Student: The target is a Knr4/Smi1-like domain-containing protein from Gammaproteobacteria.

Target sequence: MGIVEKDFVGWRMNSSNFDSNLNKVKSAIVLIENKLMVKLPIEFNDYLTLTNDEAIAPVRKKEYCLAKYAQGVRSVRTSVLFPSEQVIEYTKLSQESIYDERYLLPTGLIVIGSNYDGDSDSCIIYDVRPNSPTYLHVFNWRYYVDNVVVSEGLGLLAHSLKAFLSTPTAIDAL

Starting minibinder: SEFEEEYEEVYELFLEDIEEYAERLGELLEELENSDDREEVIREIKRTIKHAAFDIGSYEVQLGRFEALIAAEDDDDN

Predicted structure:
Amino acid sequence: MGIVEKDFVGWRMNSSNFDSNLNKVKSAIVLIENKLMVKLPIEFNDYLTLTNDEAIAPVRKKEYCLAKYAQGVRSVRTSVLFPSEQVIEYTKLSQESIYDERYLLPTGLIVIGSNYDGDSDSCIIYDVRPNSPTYLHVFNWRYYVDNVVVSEGLGLLAHSLKAFLSTPTAIDAL
Amino acid sequence: SEFEEEYEEVYELFLEDIEEYAERLGELLEELENSDDREEVIREIKRTIKHAAFDIGSYEVQLGRFEALIAAEDDDDN
Repeated sequence: MGIVEKDFVGWRMNSSNFDSNLNKVKSAIVLIENKLMVKLPIEFNDYLTLTNDEAIAPVRKKEYCLAKYAQGVRSVRTSVLFPSEQVIEYTKLSQESIYDERYLLPTGLIVIGSNYDGDSDSCIIYDVRPNSPTYLHVFNWRYYVDNVVVSEGLGLLAHSLKAFLSTPTAIDAL
Repeated sequence: SEFEEEYEEVYELFLEDIEEYAERLGELLEELENSDDREEVIREIKRTIKHAAFDIGSYEVQLGRFEALIAAEDDDDN
């Protein structure tokens, strides 16, 4: 099933009654798809509708996630999930070459938010490539530090955005 | 309110990060004048600026969210 209101119980929202401007949300979806050359999954459309394309963050003191890599697990704190404008902007920023294409996000990996790992900020990455073995997976990724190889530079946070919404928790519950 | 307290906490982190980026860029500018490999230093300056742009934008989104939540409290939050 798709994303529903109860999936946001661990999140601070700008509106607790889930009112949304459907025209705004539909326009945001079209803009993301056109600017990033992707097809958004239905669960992401549900997500944007329920958030009304506004930034959200986990409830205080329940912000922590595990990111799973081949070399081990890292604790991160989820800072914010972005509205569409920042999803577009920061995905494009992550695709601009400086000097090494191994560290650039391919088309179909999109930046949907930010985490903090104690040393640096990192990106929350959502895989919307329909033919990917990690389709719908959510990853932790440090901008221009980590490569884009699953388990090496992309640390698994959840197997779907719906699952990720239930993932942040208190640090002592990790 | 708790949102105002969280705003201040995030704002302090933002200022600390800005100071660190400013120091790093100052170091890179000194290195640029003395480096045998100026192209590598220029690439590191560009990388530092892009990191700063991402972090500044993330903090702006976070601070803006708290401003909206505080405003909603003043309007007798639903």

All structures and outcomes here come from prediction rather than measurement.

What does V61P, in the binder's second helix, do in the first round?

Tutor: It ranks worse than the start. V61 rests against target F82 and Q86, and with proline the binder cannot be placed reliably. Proline lacks the backbone NH that a helix uses for hydrogen bonding, so it may distort this segment.

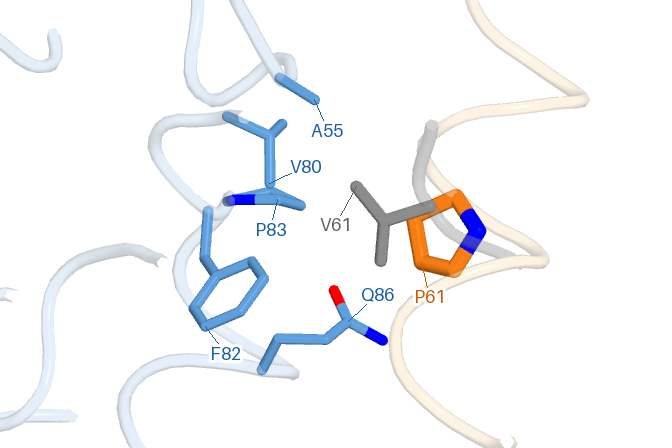
V61P laid onto the earlier pose, with the old side chain gray, the new one orange, and target residues including F82 and Q86 blue. The close-ups each come from a single predicted structure, whose polar contacts are dashed; the text counts only contacts that most of the models share.

Student: What about F54V+R65E, on the same helix?

Tutor: That is a predicted loss, so the start stays. Binder F54 nestles among target F82, Y90, S122 and C123, while R65 lies along target A55, I56 and A57. The variant has no dependable pose, and neither substitution can be blamed separately.

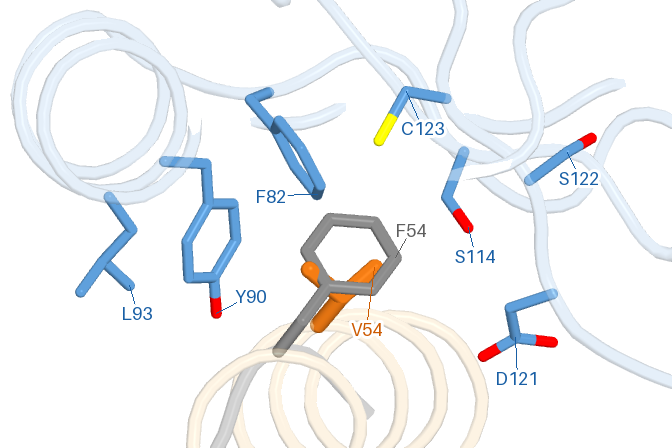
F54V among target F82, Y90, S122 and C123.

Student: How does Y59K, also in the second helix, fare?

Tutor: It brings a large predicted gain. The tyrosine only grazes target D121, whereas lysine forms a salt bridge with it. Binder D17 and D55 both sit near that aspartate, so a positive charge plausibly offsets an acidic cluster. Although binder S58 loses its hydrogen bond to target S114, this becomes the best design so far.

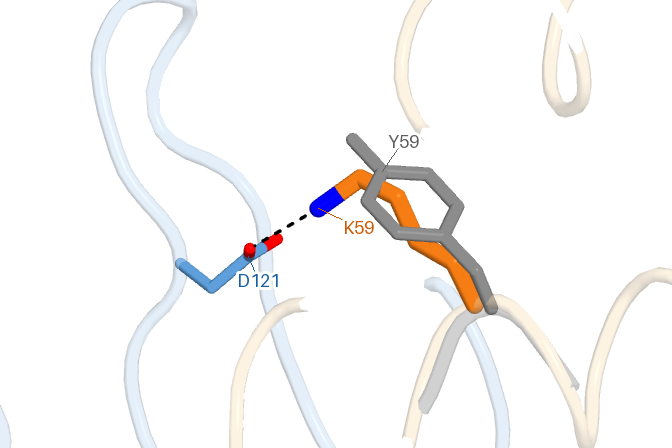
Y59K beside target D121.

Student: With K59 in place, what does R47G+F54M do?

Tutor: The modelled interface deteriorates sharply. Binder R47 hydrogen-bonds to target Y99 and leans on Y99 and Y144, contacts that glycine all but gives up. M54 keeps target Y90 and reaches Y143, but leaves F82, S114, S122 and C123. Lost packing at either position could be responsible.

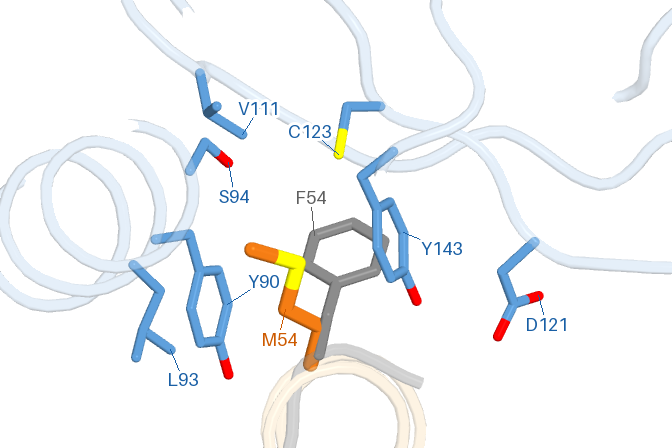
F54M near target Y90, C123 and Y143.

Student: And E9G+F54D, one substitution in each helix?

Tutor: The predicted effect is strongly negative. No reliable pose emerges, so the new contacts are unknown. Glycine cannot supply E9's salt bridge to target R60, and aspartate would bring a charge into a largely nonpolar pocket, which is probably costly.

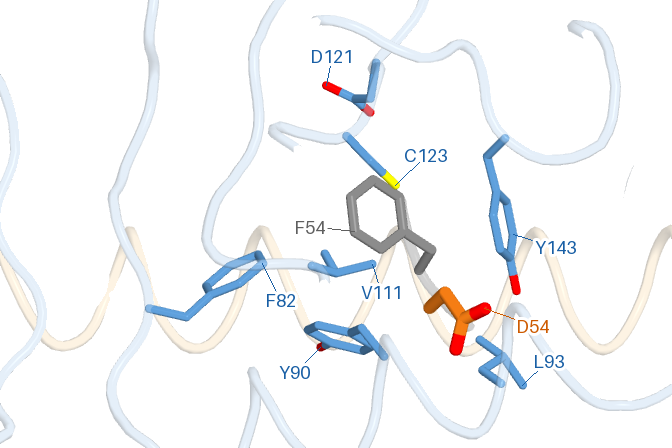
F54D laid onto the earlier pose, near target F82, Y90 and C123.

Student: What happens with D55E+F66V in the second helix?

Tutor: The ranking is essentially unchanged, and the pair is not kept. E55 adds a hydrogen bond to the backbone of target D121 but still puts acid beside acid. F66 only brushes target R12, so there seems little to lose when valine makes no lasting contact.

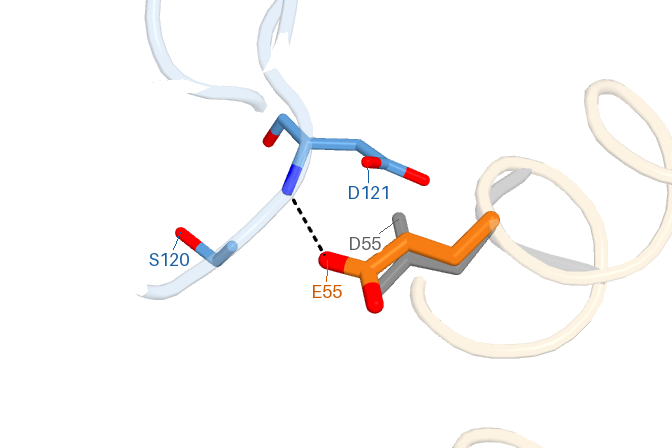
D55E beside target S120 and D121.

Student: How about E6Y+F54G?

Tutor: It ranks far worse, with no trustworthy placement of the binder. E6, in the first helix, forms salt bridges with target R12 and R60 that tyrosine cannot make. Glycine would also leave the pocket around binder F54 empty. Either change could matter.

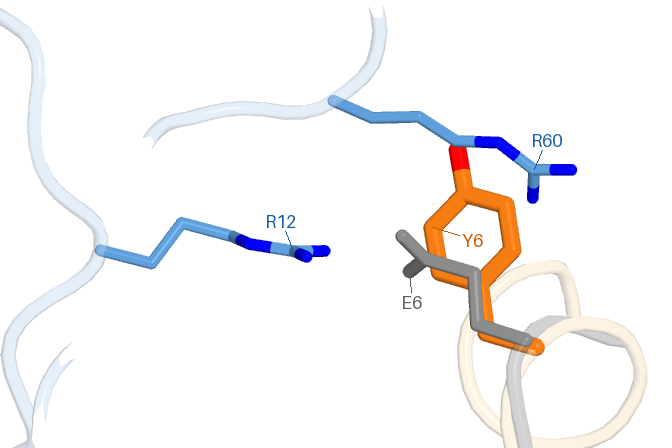
E6Y laid onto the earlier pose, near target R12 and R60.

Student: What does K50F do alone, in the second helix?

Tutor: It is expected to hurt. Lysine lays its hydrocarbon stem against target L93, I98 and Y143, and makes both a salt bridge and a backbone hydrogen bond with target E96. Phenylalanine retains only L93 and Y143. The site seems to suit a side chain that is partly greasy and ends in a positive charge.

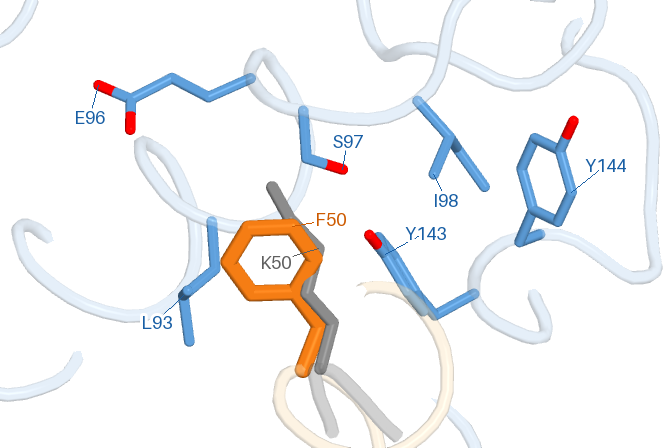
K50F among target L93, E96, I98 and Y143.

Student: And R47L+A53R, on either side of that lysine?

Tutor: The modelled interface improves, and both join K59 in the best design so far. L47 gives up arginine's hydrogen bond to target Y99 and sits against I98 and Y144, a reasonable setting for a nonpolar side chain. R53 packs against target L93, which alanine hardly reaches. Better packing may explain the result, but the credit cannot be divided.

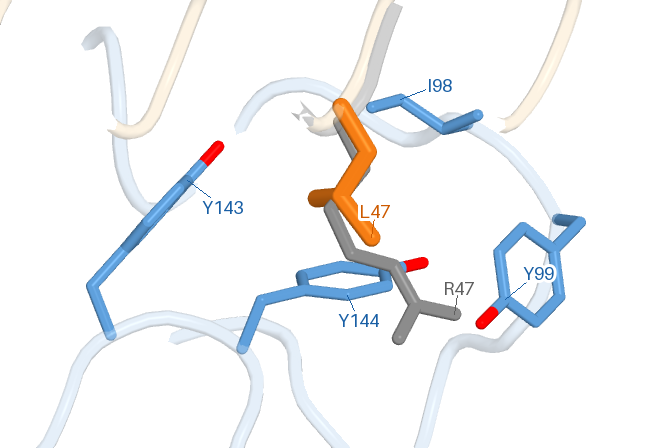
R47L near target I98, Y99 and Y144.

Student: From there, what about F54R+Q62V?

Tutor: That gives a large predicted loss. R54 touches target Y90, L93 and C123 and hydrogen-bonds to the S122 backbone, but loses F82. Farther along the helix, V62 meets target V80 just as glutamine does. Burying a charge may be the cost, though losing glutamine's polar tip could also count.

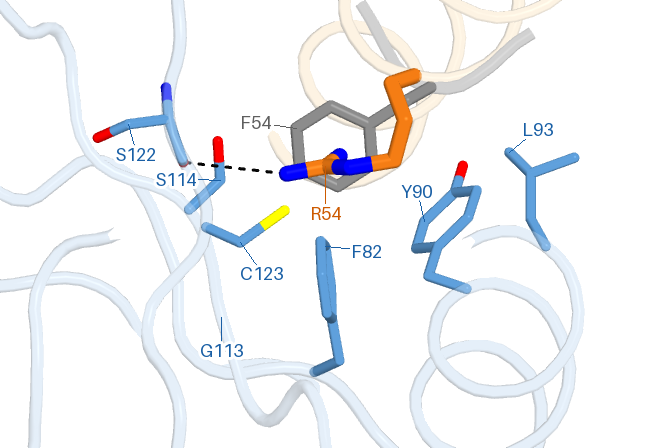
F54R among target F82, Y90, L93 and S122.

Student: What is the outcome for S58G+Q62L?

Tutor: It ranks far below the best design so far. L62 still meets target V80, but G58 loses serine's packing against target F82, and binder F54 shifts from F82 and S122 toward L93 and Y143. Glycine may loosen this stretch of helix, although its effect is not isolated.

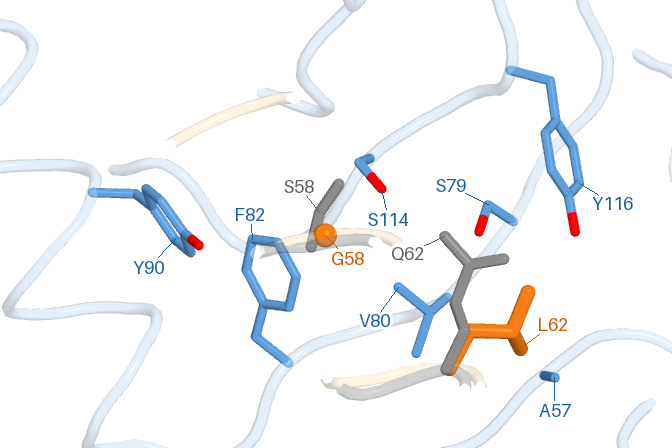
S58G+Q62L near target S79, V80, F82 and Y90.

Student: And F3Y+F54M?

Tutor: This pair is expected to hurt considerably. Near the binder's N-terminus, Y3 keeps phenylalanine's contact with target R12. M54 trades the pocket around target F82 and Y90 for L93 and Y143, and binder K50 loses its salt bridge to target E96. The contacts point toward position 54 without proving it responsible.

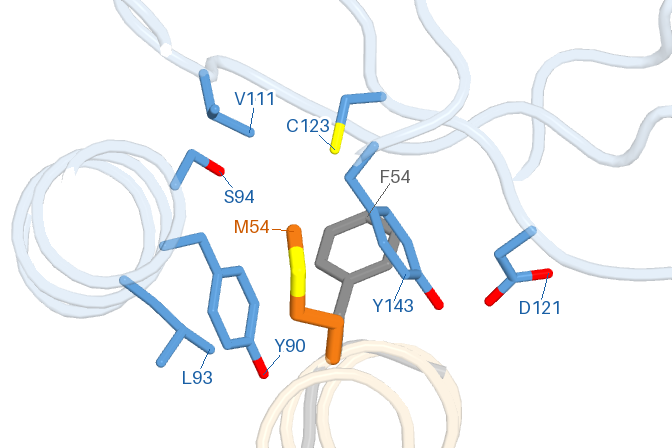
F54M near target Y90, L93 and Y143.

Student: What about F3Y+V61W?

Tutor: The predicted effect is negative. Y3 now scarcely reaches target R12. W61 spreads beyond valine's footprint onto target A55, V80 and P83, yet binder F54 and S58 both come away from target F82. The bulky ring may gain its contacts at its neighbours' expense.

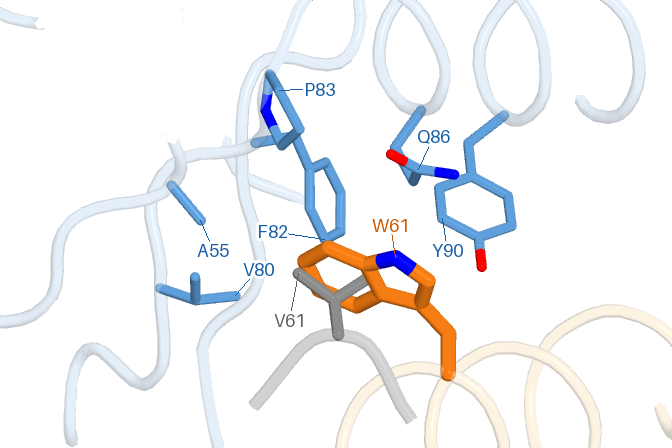
V61W among target A55, V80, F82, P83 and Q86.

Student: How does the round with L13F+S58Y go?

Tutor: The modelled interface deteriorates greatly. Position 13, in the first helix, goes from marginal contact to nothing steady. Y58 reaches target F82, Y90, S114 and D121, all partners of binder F54, which loses F82 and S122. That suggests two rings competing for one space.

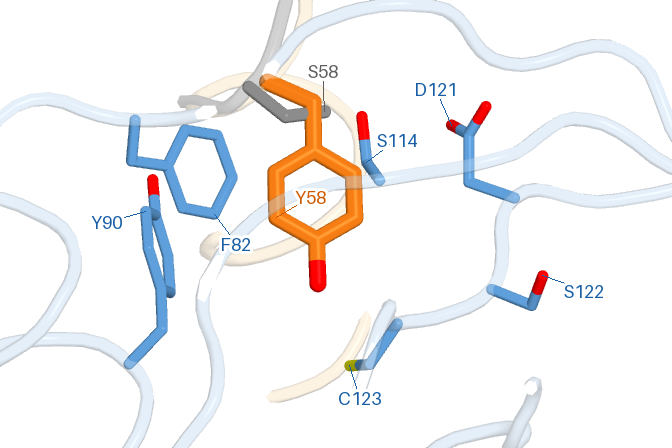
S58Y among target F82, Y90, S114 and D121.

Student: And L13I+Q62T?

Tutor: It ranks far worse. I13 has no persistent target contact, and T62 exchanges glutamine's packing against target V80 for a hydrogen bond to S79. These small changes do not explain so large a drop. Both new residues branch close to the backbone, which might make the helices less stable.

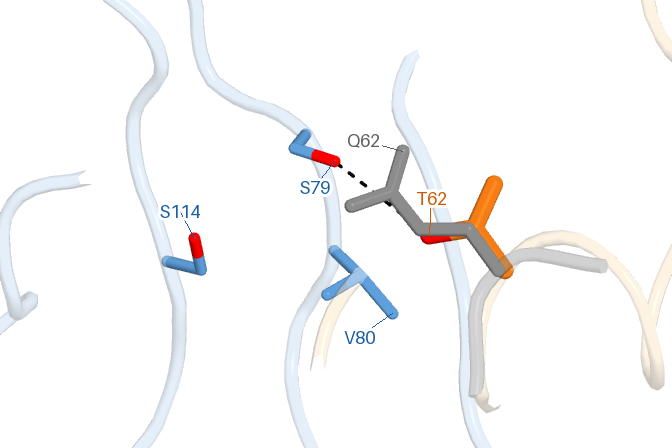
Q62T near target S79, V80 and S114.

Student: What does D55R do by itself?

Tutor: It produces a predicted loss. Arginine replaces the like-charge pairing with a salt bridge to target D121, so the contacts do not account for the outcome. Binder K59 already pairs with that aspartate, and perhaps another long, positive side chain crowds the site.

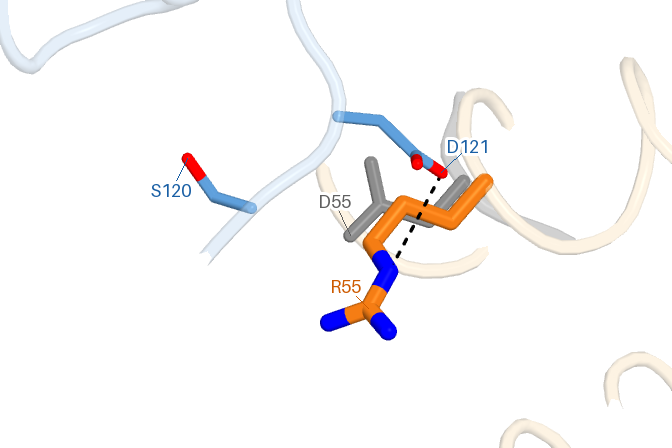
D55R beside target S120 and D121.

Student: What about D55V+R65V?

Tutor: That ranks better, and both substitutions are carried forward. V55 touches target D121 without bringing a negative charge. V65 keeps target A55 and I56 while letting go of A57, and binder A68 now meets target N14. Compact, neutral side chains may suit these spots, though either valine could be providing the benefit.

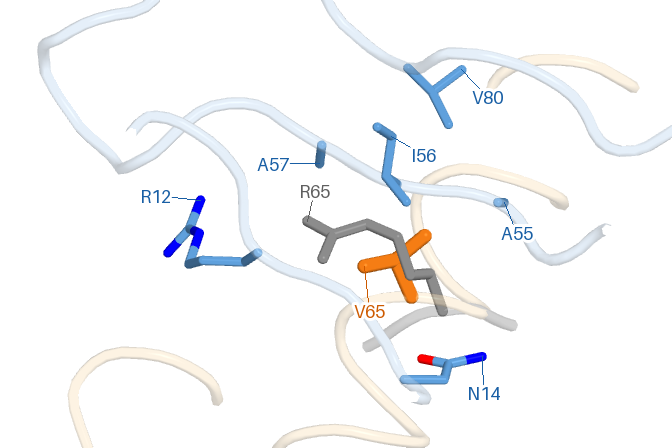
R65V near target N14, A55, I56 and A57.

Student: And E5D+F54M on that design?

Tutor: The predicted effect is about neutral, so the pair is not adopted. In the first helix, the shorter D5 loses the salt bridge to target R60. M54 sits against target Y90, L93 and Y143, and binder L47 also picks up Y143. Methionine thus seems tolerable here despite leaving target F82. The contacts do not settle why the earlier pairs containing it fare so differently.

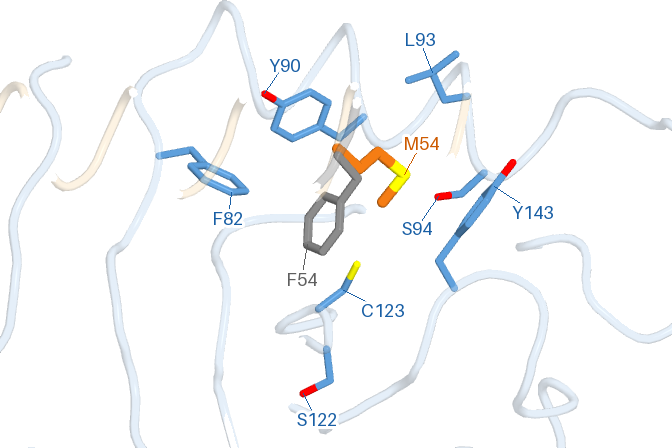
F54M among target F82, Y90, L93 and Y143.

Student: Which design is best overall?

Tutor: The one carrying R47L+A53R+D55V+Y59K+R65V. It ranks far better than the start, and its interface is predicted with confidence.

Its sequence: SEFEEEYEEVYELFLEDIEEYAERLGELLEELENSDDREEVIREIKLTIKHARFVIGSKEVQLGVFEALIAAEDDDDN

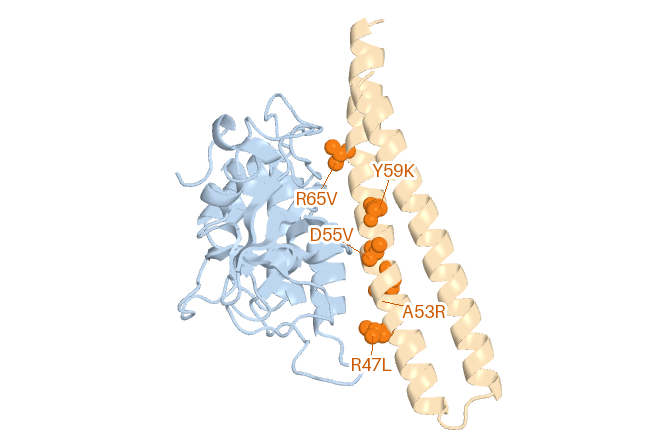
The whole final complex, with the target pale blue, the binder pale orange, and side chains that differ from the start as orange spheres.

Student: What does this target want from a binder?

Tutor: The predictions favor an interface carried mainly by the second helix, with F54 seated among target F82, Y90, S122 and C123. The clearest single lesson is lysine at binder position 59, paired with target D121. K50 likewise supplies a positive charge for target E96 while packing against the surface nearby.

Around these, the favored design has a small serine at 58, valine at 61 and glutamine at 62, covering target V80, F82 and Q86. Leucine at 47 faces target I98 and Y144, and arginine at 53 reaches L93 and, in the final model, forms a salt bridge with target E89. Those two are supported only as a pair, as are the valines at 55 and 65. On the first helix, E5, E6 and E9 meet the target's basic patch at R12 and R60, although E5's salt bridge appears dispensable.

The predictions argue against proline at 61, phenylalanine at 50 and arginine at 55. With less certainty, because the substitutions come in pairs, they disfavor small or charged residues at 54, glycine at 47 or 58, large rings at 58 or 61, and replacing Q62, while methionine at 54 is unreliable. Extra contacts alone do not ensure a predicted gain, especially when they come with a shift of F54 from its pocket.